Substitutions in a minibinder against a bacterial acyl carrier protein

The binder covered a largely helical surface of a bacterial acyl carrier protein, where leucine and methionine side chains lay among aspartates and a serine. The binder was a helical protein of 71 residues. All structures and binding effects described here were inferred by computation, not observed in experiments.

Target sequence: MSSKETIRSFFGPELENNRVENGDSLLMAGIIDSLKMMDLITFLEKEFDVSIGDDELMPENFDSIEAIDAFILEKKAA

Starting binder: MSLRERAEERVEEQGISDEEAEERAEEYEERLREALAEADDDDEEGLRRAWYLLKEELFYRAALSARRRRR

Structure prediction before any mutation:
């Protein structure tokens, strides 16, 4: 399963039901709130064996499936 | 150190009570809701503001979660 597919699976069918594409803003689409973001960070750290710093919590890294995927790939390459 | 532990440390440095941290989280949640209601699809400044508010709310709620687990 690709990393994008794995990330989409965390959010579940809500993405398809709301027709959220990989480049769409998760916050503007109503997919992410503070509680979901907290769970997302925990999920990503465990699933991909990475550590996410507070200074990395920014929309360029997390506000779309594409952004999250790119961020994880960069963390794993380092 | 987990997100909750890092958030707890930062809130501890502020010297505020659980009640004050909860009030701040609720304030940021309300401001986030208002910002999202006013943001347009192509409003980059609106998105940036909303993300800041989300992160602040997240921070206080994570700290409260860590503190409550130790009761």
């Amino acid at each position: 399963m690709s990393s994008k597919e794995t990330i989409r699976s965390f959010f579940g069918p809500e993405l398809e039901n709301n027709r959220v594409e990989n480049g769409d803003s998760l916050l503007m689409a109503g997919i992410i709130d503070s509680l979901k973001m907290m769970d997302l960070i925990t999920f990503l750290e465990k699933e991909f064996d990475v550590s996410i710093g507070d200074d990395e919590l920014m929309p360029e890294n997390f506000d779309s499936i594409e952004a999250i995927d790119a961020f994880i790939l960069e963390k794993k390459a380092a | 150190m987990s997100l909750r532990e890092r958030a707890e440390e930062r809130v501890e440095e502020q010297g505020i009570s659980d009640e004050e941290a909860e009030e701040r989280a609720e304030e940021y949640e309300e401001r986030l809701r208002e910002a999202l209601a006013e943001a347009d699809d192509d409003d980059e400044e609106g998105l940036r503001r909303a993300w800041y508010l989300l992160k602040e709310e997240l921070f206080y709620r994570a700290a409260l979660s860590a503190r409550r687990r130790r009761r």

In the starting model, the binder's third helix supplied most of the contacts. Its Trp51 lay against the target's Leu27, Met37, Met58, Pro59, Phe62 and Asp63, and its Leu58 against the target's Ser34, Met37 and Met38. From the first helix, Arg6 reached the target's Ile52 and Asp54. Each mutant was made from the best design so far, called the incumbent, and compared with it. Substituted residues always belong to the binder.

1. Isoleucine in place of Leu3 left the modelled interaction about as strong as before. In the first helix, leucine had rested on the target's Met38, whereas isoleucine lay against its Ile41 and Leu57. The binder's Arg6 also lost its hydrogen bond to the backbone of target Ile52. Trading one greasy contact for another seemed to make little difference, and the starting design remained the incumbent.

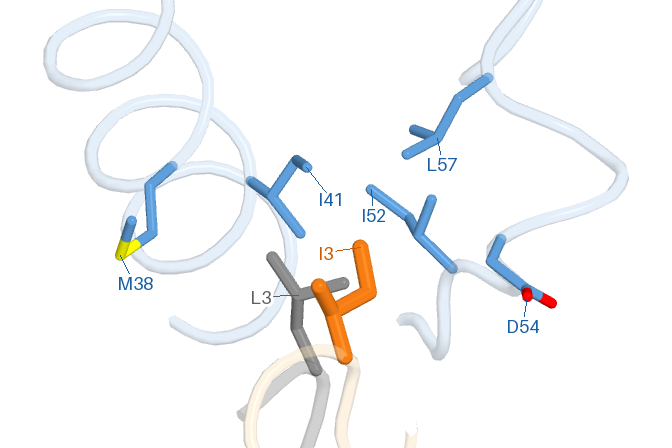
Isoleucine (orange) in place of Leu3 (gray), with target residues including Met38, Ile41 and Leu57 in blue. Only one of the repeated predictions is pictured each time, with dashes for its possible hydrogen bonds; a bond that most other predictions lack is treated as absent in the text.

2. With isoleucine in place of Leu58, the mutant performed much like the incumbent in silico. The new side chain kept the target's Ser34 and Met37 but no longer reached Met38. Binder Arg61 gained a hydrogen bond to target Ser34, while Arg4 left target Met38 and Arg6 lost its bond to target Ile52. A hydrophobic residue of equal size was apparently tolerated, but it was not kept.

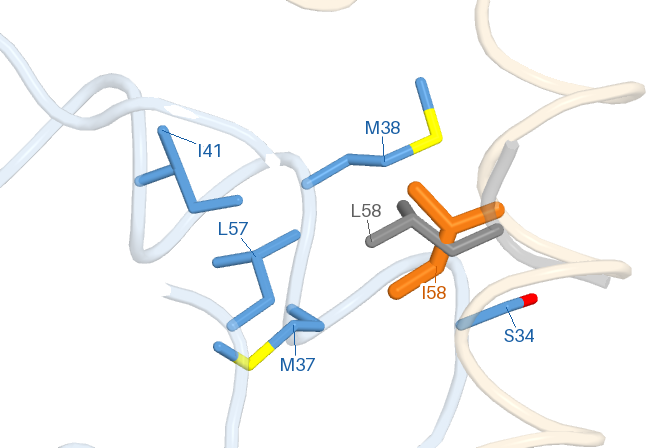
Isoleucine in place of Leu58, beside the target's Ser34, Met37 and Met38.

3. Tyrosine in place of Leu47 was computed to be neutral. Leucine, early in the third helix, had only grazed the target. The larger tyrosine settled against target Met28, Pro59 and Asp63 and hydrogen-bonded to Asp63. The extra contact brought no clear gain, perhaps because an exposed aspartate is already well served by water. Leucine stayed.

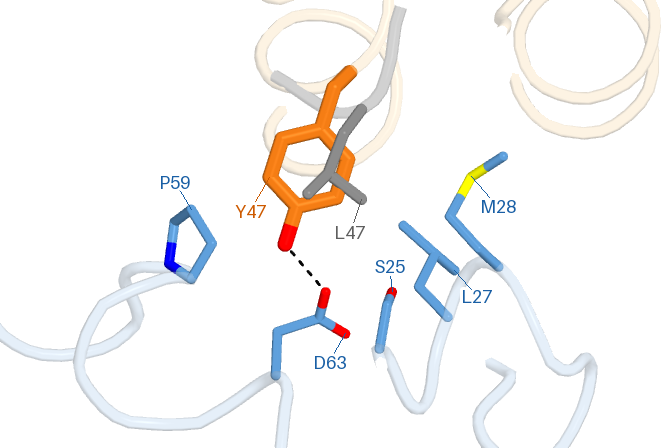
Tyrosine in place of Leu47, near the target's Met28, Pro59 and Asp63.

4. The mutant with alanine in place of Arg69 outperformed the incumbent in silico. Neither residue made steady contact with the target from this position near the end of the third helix, so the contacts did not explain the gain. Alanine favors helices, and thinning a run of arginines might have eased repulsion within the binder, but that was conjecture. This mutant became the incumbent.

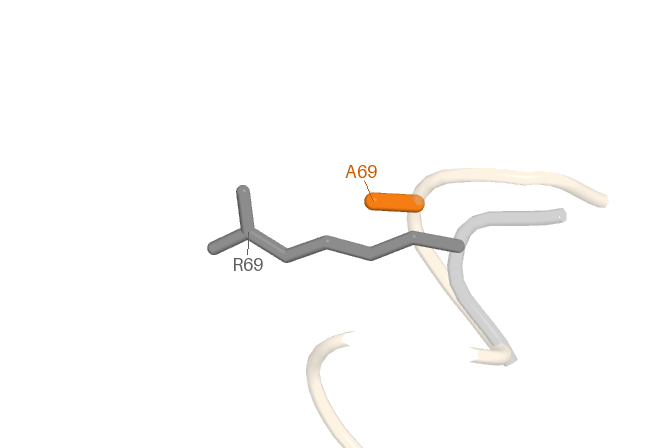
Alanine in place of Arg69, with no target residue close enough to be drawn.

5. Methionine in place of Arg6 weakened the modelled interaction. Arginine had lain against the target's Asp54, formed a salt bridge with it and donated a hydrogen bond to the backbone of target Ile52. Methionine still touched Asp54 but could supply neither polar interaction. Since the Ile52 bond had vanished in earlier mutants without evident cost, the salt bridge was probably the more important loss. Arg6 was retained.

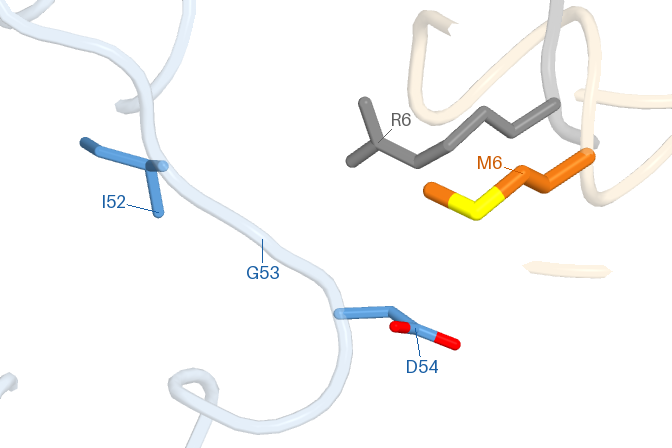
Methionine in place of Arg6, next to the target's Ile52, Gly53 and Asp54.

6. Phenylalanine in place of Leu54, together with aspartate in place of Glu57, was computed to be unfavorable. The ring kept leucine's contacts with target Asp33 and Ser34 and added Leu27 and Met37. The shorter aspartate still hydrogen-bonded to target Ser34 but no longer nestled against it, and binder Arg61 lost touch with target Leu35. Crowding by the ring or aspartate's poor fit in a helix could have been responsible. Both substitutions were dropped.

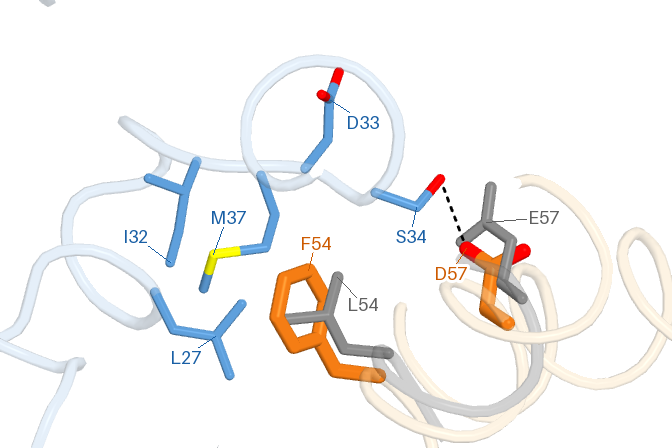
Phenylalanine in place of Leu54 and aspartate in place of Glu57, with the target's Leu27, Asp33, Ser34 and Met37.

7. A mutant carrying phenylalanine in place of Leu3 and glutamine in place of Leu54 was less likely to bind, by the model. Leu3 had only brushed the target in this incumbent, and phenylalanine reached target Ile41 and Leu57. Glutamine held on to target Ser34 but gave up Asp33. The cost could not be assigned to either substitution, and the incumbent stood.

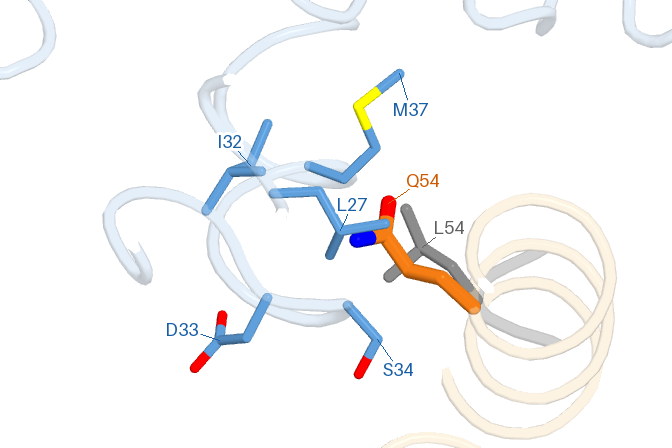
Glutamine in place of Leu54, near the target's Asp33 and Ser34.

8. Alanine in place of Glu9 made no appreciable difference in silico. This first-helix position had no steady contact with the target before or after. Removing a negative charge might be expected to help against an acidic protein, but this one was possibly too far from the interface to matter. Glu9 remained.

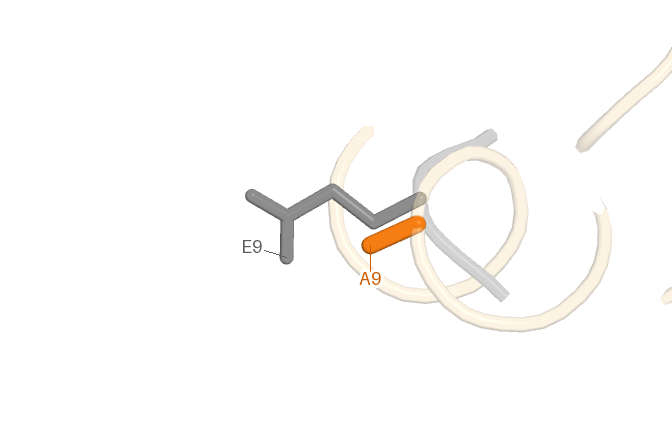
Alanine in place of Glu9, with no target residue near enough to be shown.

9. Isoleucine in place of Leu36 and arginine in place of Lys55 together left the mutant about as likely to bind, by the model. In the second helix, isoleucine kept target Leu27 and added Met28. Arginine lay against target Leu57 as lysine had, but its hydrogen bond went to that residue's backbone instead of the backbone of target Asp54. Binder Trp51 gained a hydrogen bond to target Asp63. Both substitutions preserved the original chemistry, which may explain the even result, and neither was adopted.

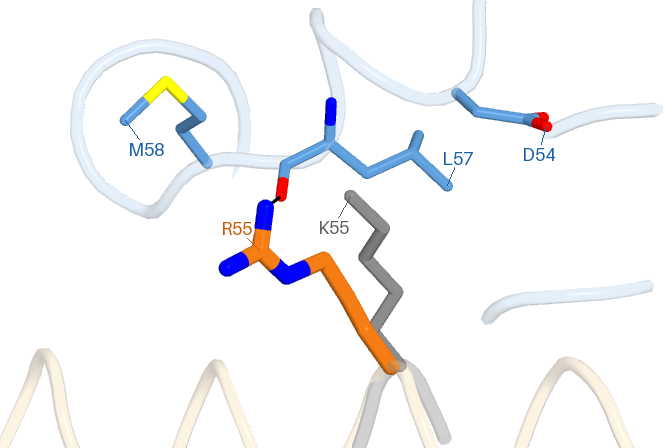
Arginine in place of Lys55, beside the target's Asp54, Leu57 and Met58.

10. With phenylalanine in place of Leu47 and alanine in place of Glu57, the modelled interaction got stronger. Where leucine had made only glancing contact, the ring lay against target Leu27, Met28, Pro59 and Asp63. Alanine gave up glutamate's hydrogen bond to target Ser34, and binder Glu29 bonded to that serine instead. Binder Trp51 also reached target Ile32, and Ser65 met target Met38. Fuller coverage of a mostly nonpolar patch was a plausible reason, but tyrosine at 47 had been neutral, and neither substitution was tested alone. Both entered the new incumbent.

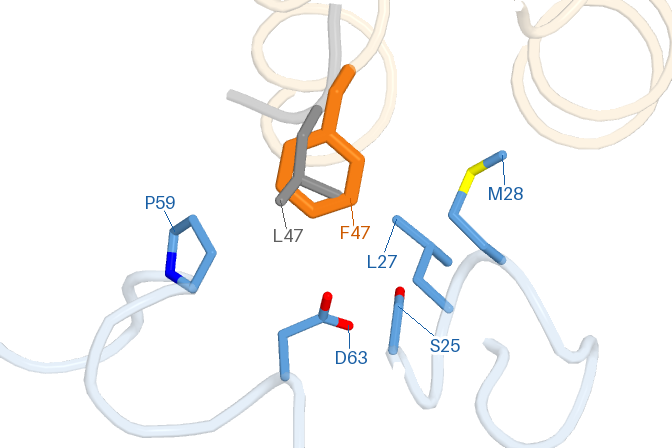
Phenylalanine in place of Leu47, among the target's Leu27, Met28, Pro59 and Asp63.

11. Aspartate in place of Arg4 underperformed in silico. Arginine had rested on the target's Met38, formed a salt bridge with its Asp39 and hydrogen-bonded to its Thr42. Aspartate made no steady contact at all. Binder Arg6 also lost its bond to target Ile52, and Ala62 drew away from target Met38. The new residue was probably too short to cover the methionine, and its charge ill suited to a neighboring aspartate. Arg4 stayed.

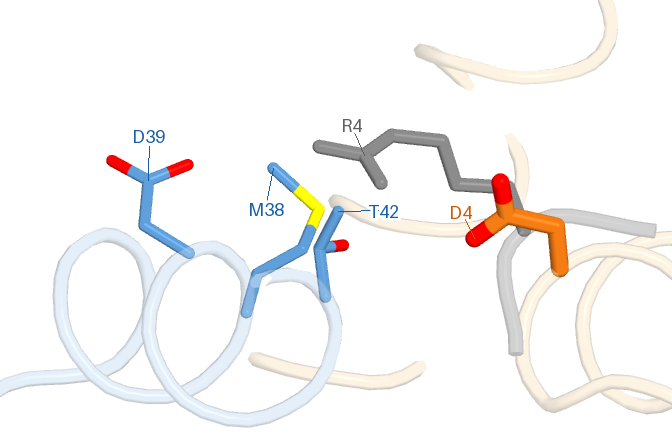
Aspartate in place of Arg4, facing the target's Met38, Asp39 and Thr42.

12. Tryptophan in place of Ala50, combined with phenylalanine in place of Leu58, was computed to be strongly unfavorable. Alanine had scarcely touched target Leu27, whereas tryptophan pressed on Leu27 and Met28. Phenylalanine added target Ile41 and Leu57 to leucine's Met37 and Met38. However, binder Arg4 lost target Met38 and the salt bridge with Asp39, and Arg6 lost its bond to target Ile52. The added bulk may have shifted the binder's seating, though neither ring could be singled out. The pair was discarded.

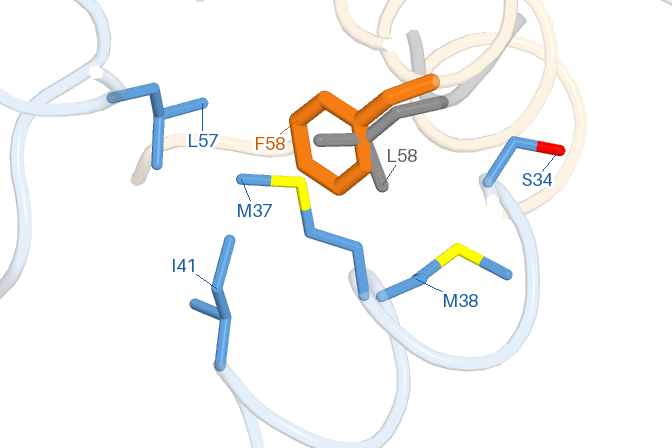
Phenylalanine in place of Leu58, near the target's Met37, Met38, Ile41 and Leu57.

13. Isoleucine in place of Lys55 made the binder more likely to bind, by the model. Lysine had lain against target Leu57 and hydrogen-bonded to the backbone of target Asp54, while isoleucine only skimmed target Met37 and Leu57. Meanwhile, binder Arg10 gained a salt bridge with target Asp54. The benefit may therefore have been indirect, with the removal of a long, positive side chain letting Arg10 approach. This mutant took over as the incumbent.

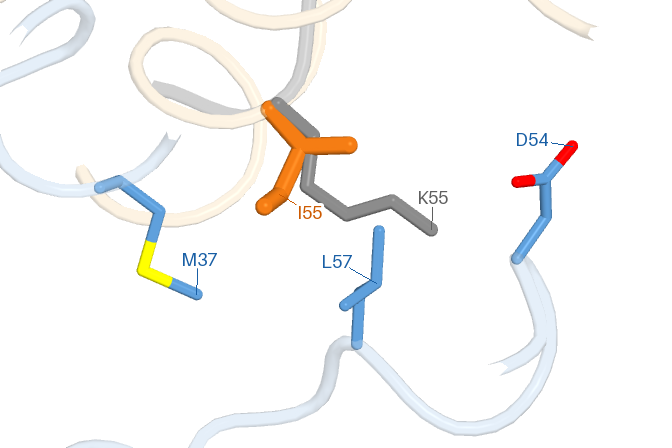
Isoleucine in place of Lys55, with the target's Met37, Asp54 and Leu57.

14. The mutant with glutamine in place of Phe47 and asparagine in place of Leu54 matched the incumbent in silico. Of the ring's partners, glutamine kept only target Met28. Asparagine touched target Leu27 and Asp33 and hydrogen-bonded to the backbone of target Ser34. Binder Leu32, Tyr52 and Ile55 closed on target Leu27, Pro59 and Met37, respectively, perhaps making up for the lost ring. An aromatic residue at 47 thus appeared dispensable in this setting, but the incumbent was unchanged.

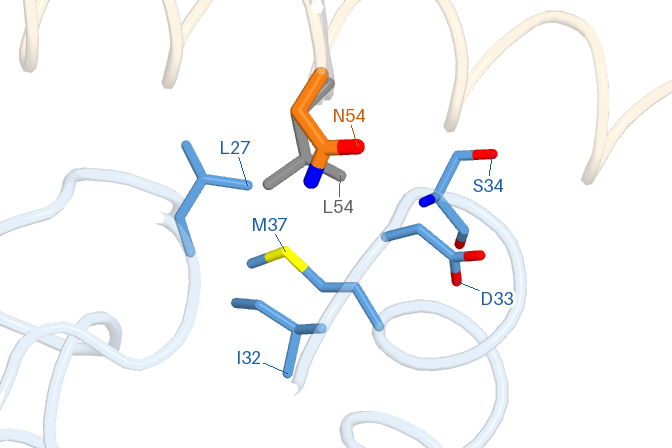
Asparagine in place of Leu54, beside the target's Leu27, Asp33 and Ser34.

15. Methionine in place of Ala39 and valine in place of Ala57 made the modelled interaction much weaker. In the loop before the third helix, methionine touched only target Met28, as alanine had. Valine pressed on target Ser34, which alanine had merely grazed. Binder Glu29 lost its hydrogen bond to that serine, while Arg61 and Ser65 lost target Leu35 and Met38, respectively. A branched residue may have crowded the serine, although the loop substitution could also have been at fault. Both alanines were kept.

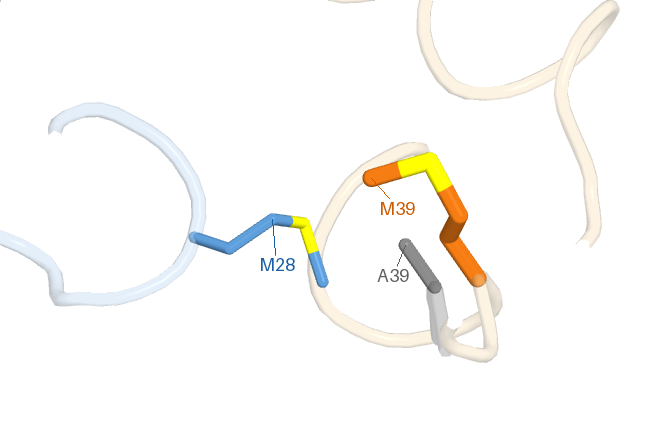
Methionine in place of Ala39, next to the target's Met28.

16. Phenylalanine in place of Arg4 was computed to be neither favorable nor unfavorable. The ring rested on target Met38 as arginine had, but lacked the hydrogen bond to target Thr42, and binder Ala62 lost contact with Met38. Taken with the aspartate mutant, this suggested that position 4 needed no positive charge, provided it covered the methionine and was not acidic. Arg4 remained.

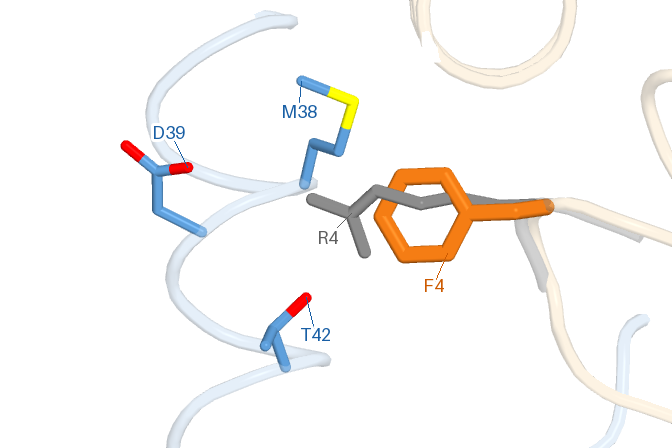
Phenylalanine in place of Arg4, near the target's Met38, Asp39 and Thr42.

17. Pairing phenylalanine in place of Arg4 with glutamate in place of Ala57 left the modelled interaction essentially unchanged. The ring again lay on target Met38. The restored glutamate touched and hydrogen-bonded to target Ser34, as did the backbone of binder Leu54, while Glu29 lost its bond there and Ser65 left target Met38. The two glutamates seemed to be alternative partners for the serine. Neither substitution was carried forward.

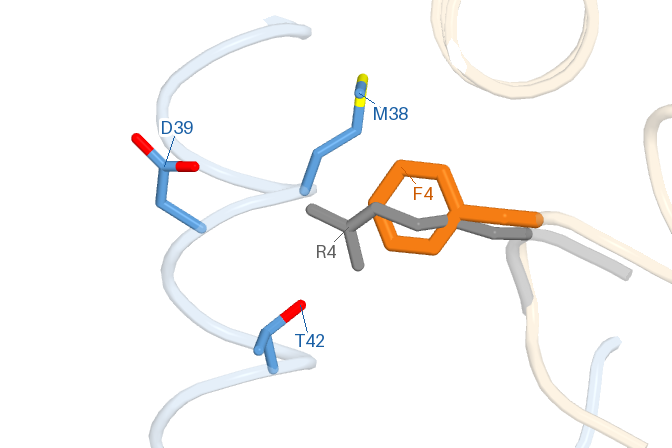
Phenylalanine in place of Arg4 in the double mutant, with the target's Met38, Asp39 and Thr42.

18. With glutamate in place of Ser65, the mutant performed on a par with the incumbent in silico. Both side chains touched target Met38 from late in the third helix, though binder Ala62 lost that contact in the mutant. The added charge found no partner and apparently cost little at this edge of the interface. Serine stayed.

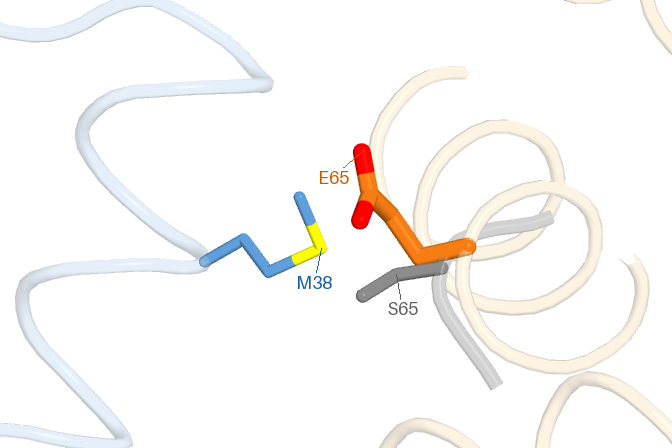
Glutamate in place of Ser65, beside the target's Met38.

19. Phenylalanine in place of Arg4 plus glutamate in place of Ser65 was computed to be neutral. The ring kept target Met38 without arginine's bond to Thr42, the glutamate only brushed Met38, and binder Ala62 again lost it. Substitutions that had been neutral separately showed no joint benefit, and the incumbent held.

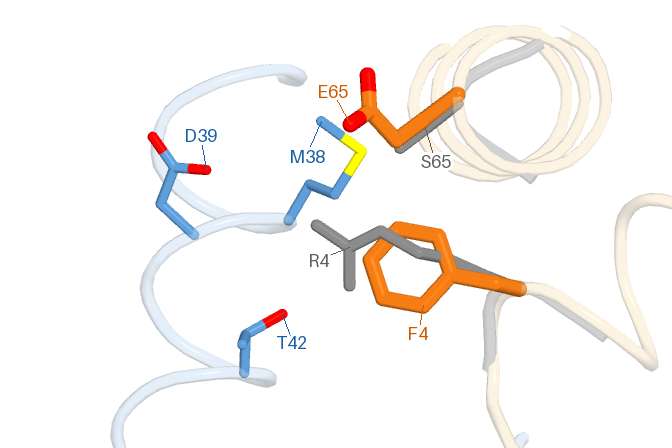
Phenylalanine in place of Arg4 and glutamate in place of Ser65, with the target's Met38, Asp39 and Thr42.

The best design was mutant 13, which carried phenylalanine in place of Leu47, isoleucine in place of Lys55, alanine in place of Glu57 and alanine in place of Arg69. It outperformed the starting design by a wide margin in silico, and its interface was predicted with confidence.

Final binder: MSLRERAEERVEEQGISDEEAEERAEEYEERLREALAEADDDDEEGFRRAWYLLIEALFYRAALSARRARR

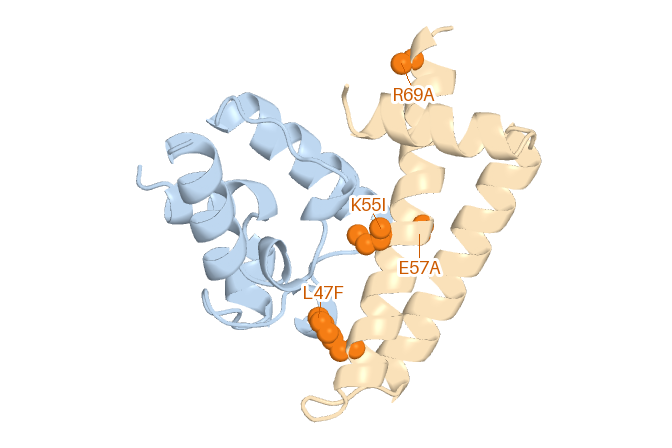
The whole final complex, with the target in pale blue, the binder in pale orange and the side chains that differ from the start as orange spheres.

The predictions favored a nonpolar core of moderate bulk on the third helix. Binder Trp51 had the broadest footprint, across target Leu27, Ile32, Met37, Met58, Pro59, Phe62 and Asp63, though it was never varied. Leucine or isoleucine at binder position 58 suited target Met37, and Leu54 covered target Asp33 and Ser34. Phenylalanine at binder position 47 spanned target Leu27, Met28 and Pro59, but it helped as part of a pair and could be replaced in another.

Around that core, the predictions favored arginines at binder positions 6 and 10 facing target Asp54, with isoleucine preferred to lysine at 55. In the final model, binder Arg48 also paired with target Glu60. Position 4 suited a large side chain, arginine or phenylalanine, on target Met38. Target Ser34 accepted a glutamate from binder position 29 or 57, and alanine was preferred to arginine at 69 for reasons the contacts left open.

The predictions argued against an uncharged methionine at binder position 6 and an aspartate at 4. They also disfavored phenylalanine at 54 with aspartate at 57, and phenylalanine at 3 with glutamine at 54. The steepest computed losses came from enlarging positions 50 and 58 together, or 39 and 57 together, so touching more of this target was no assurance of stronger predicted binding.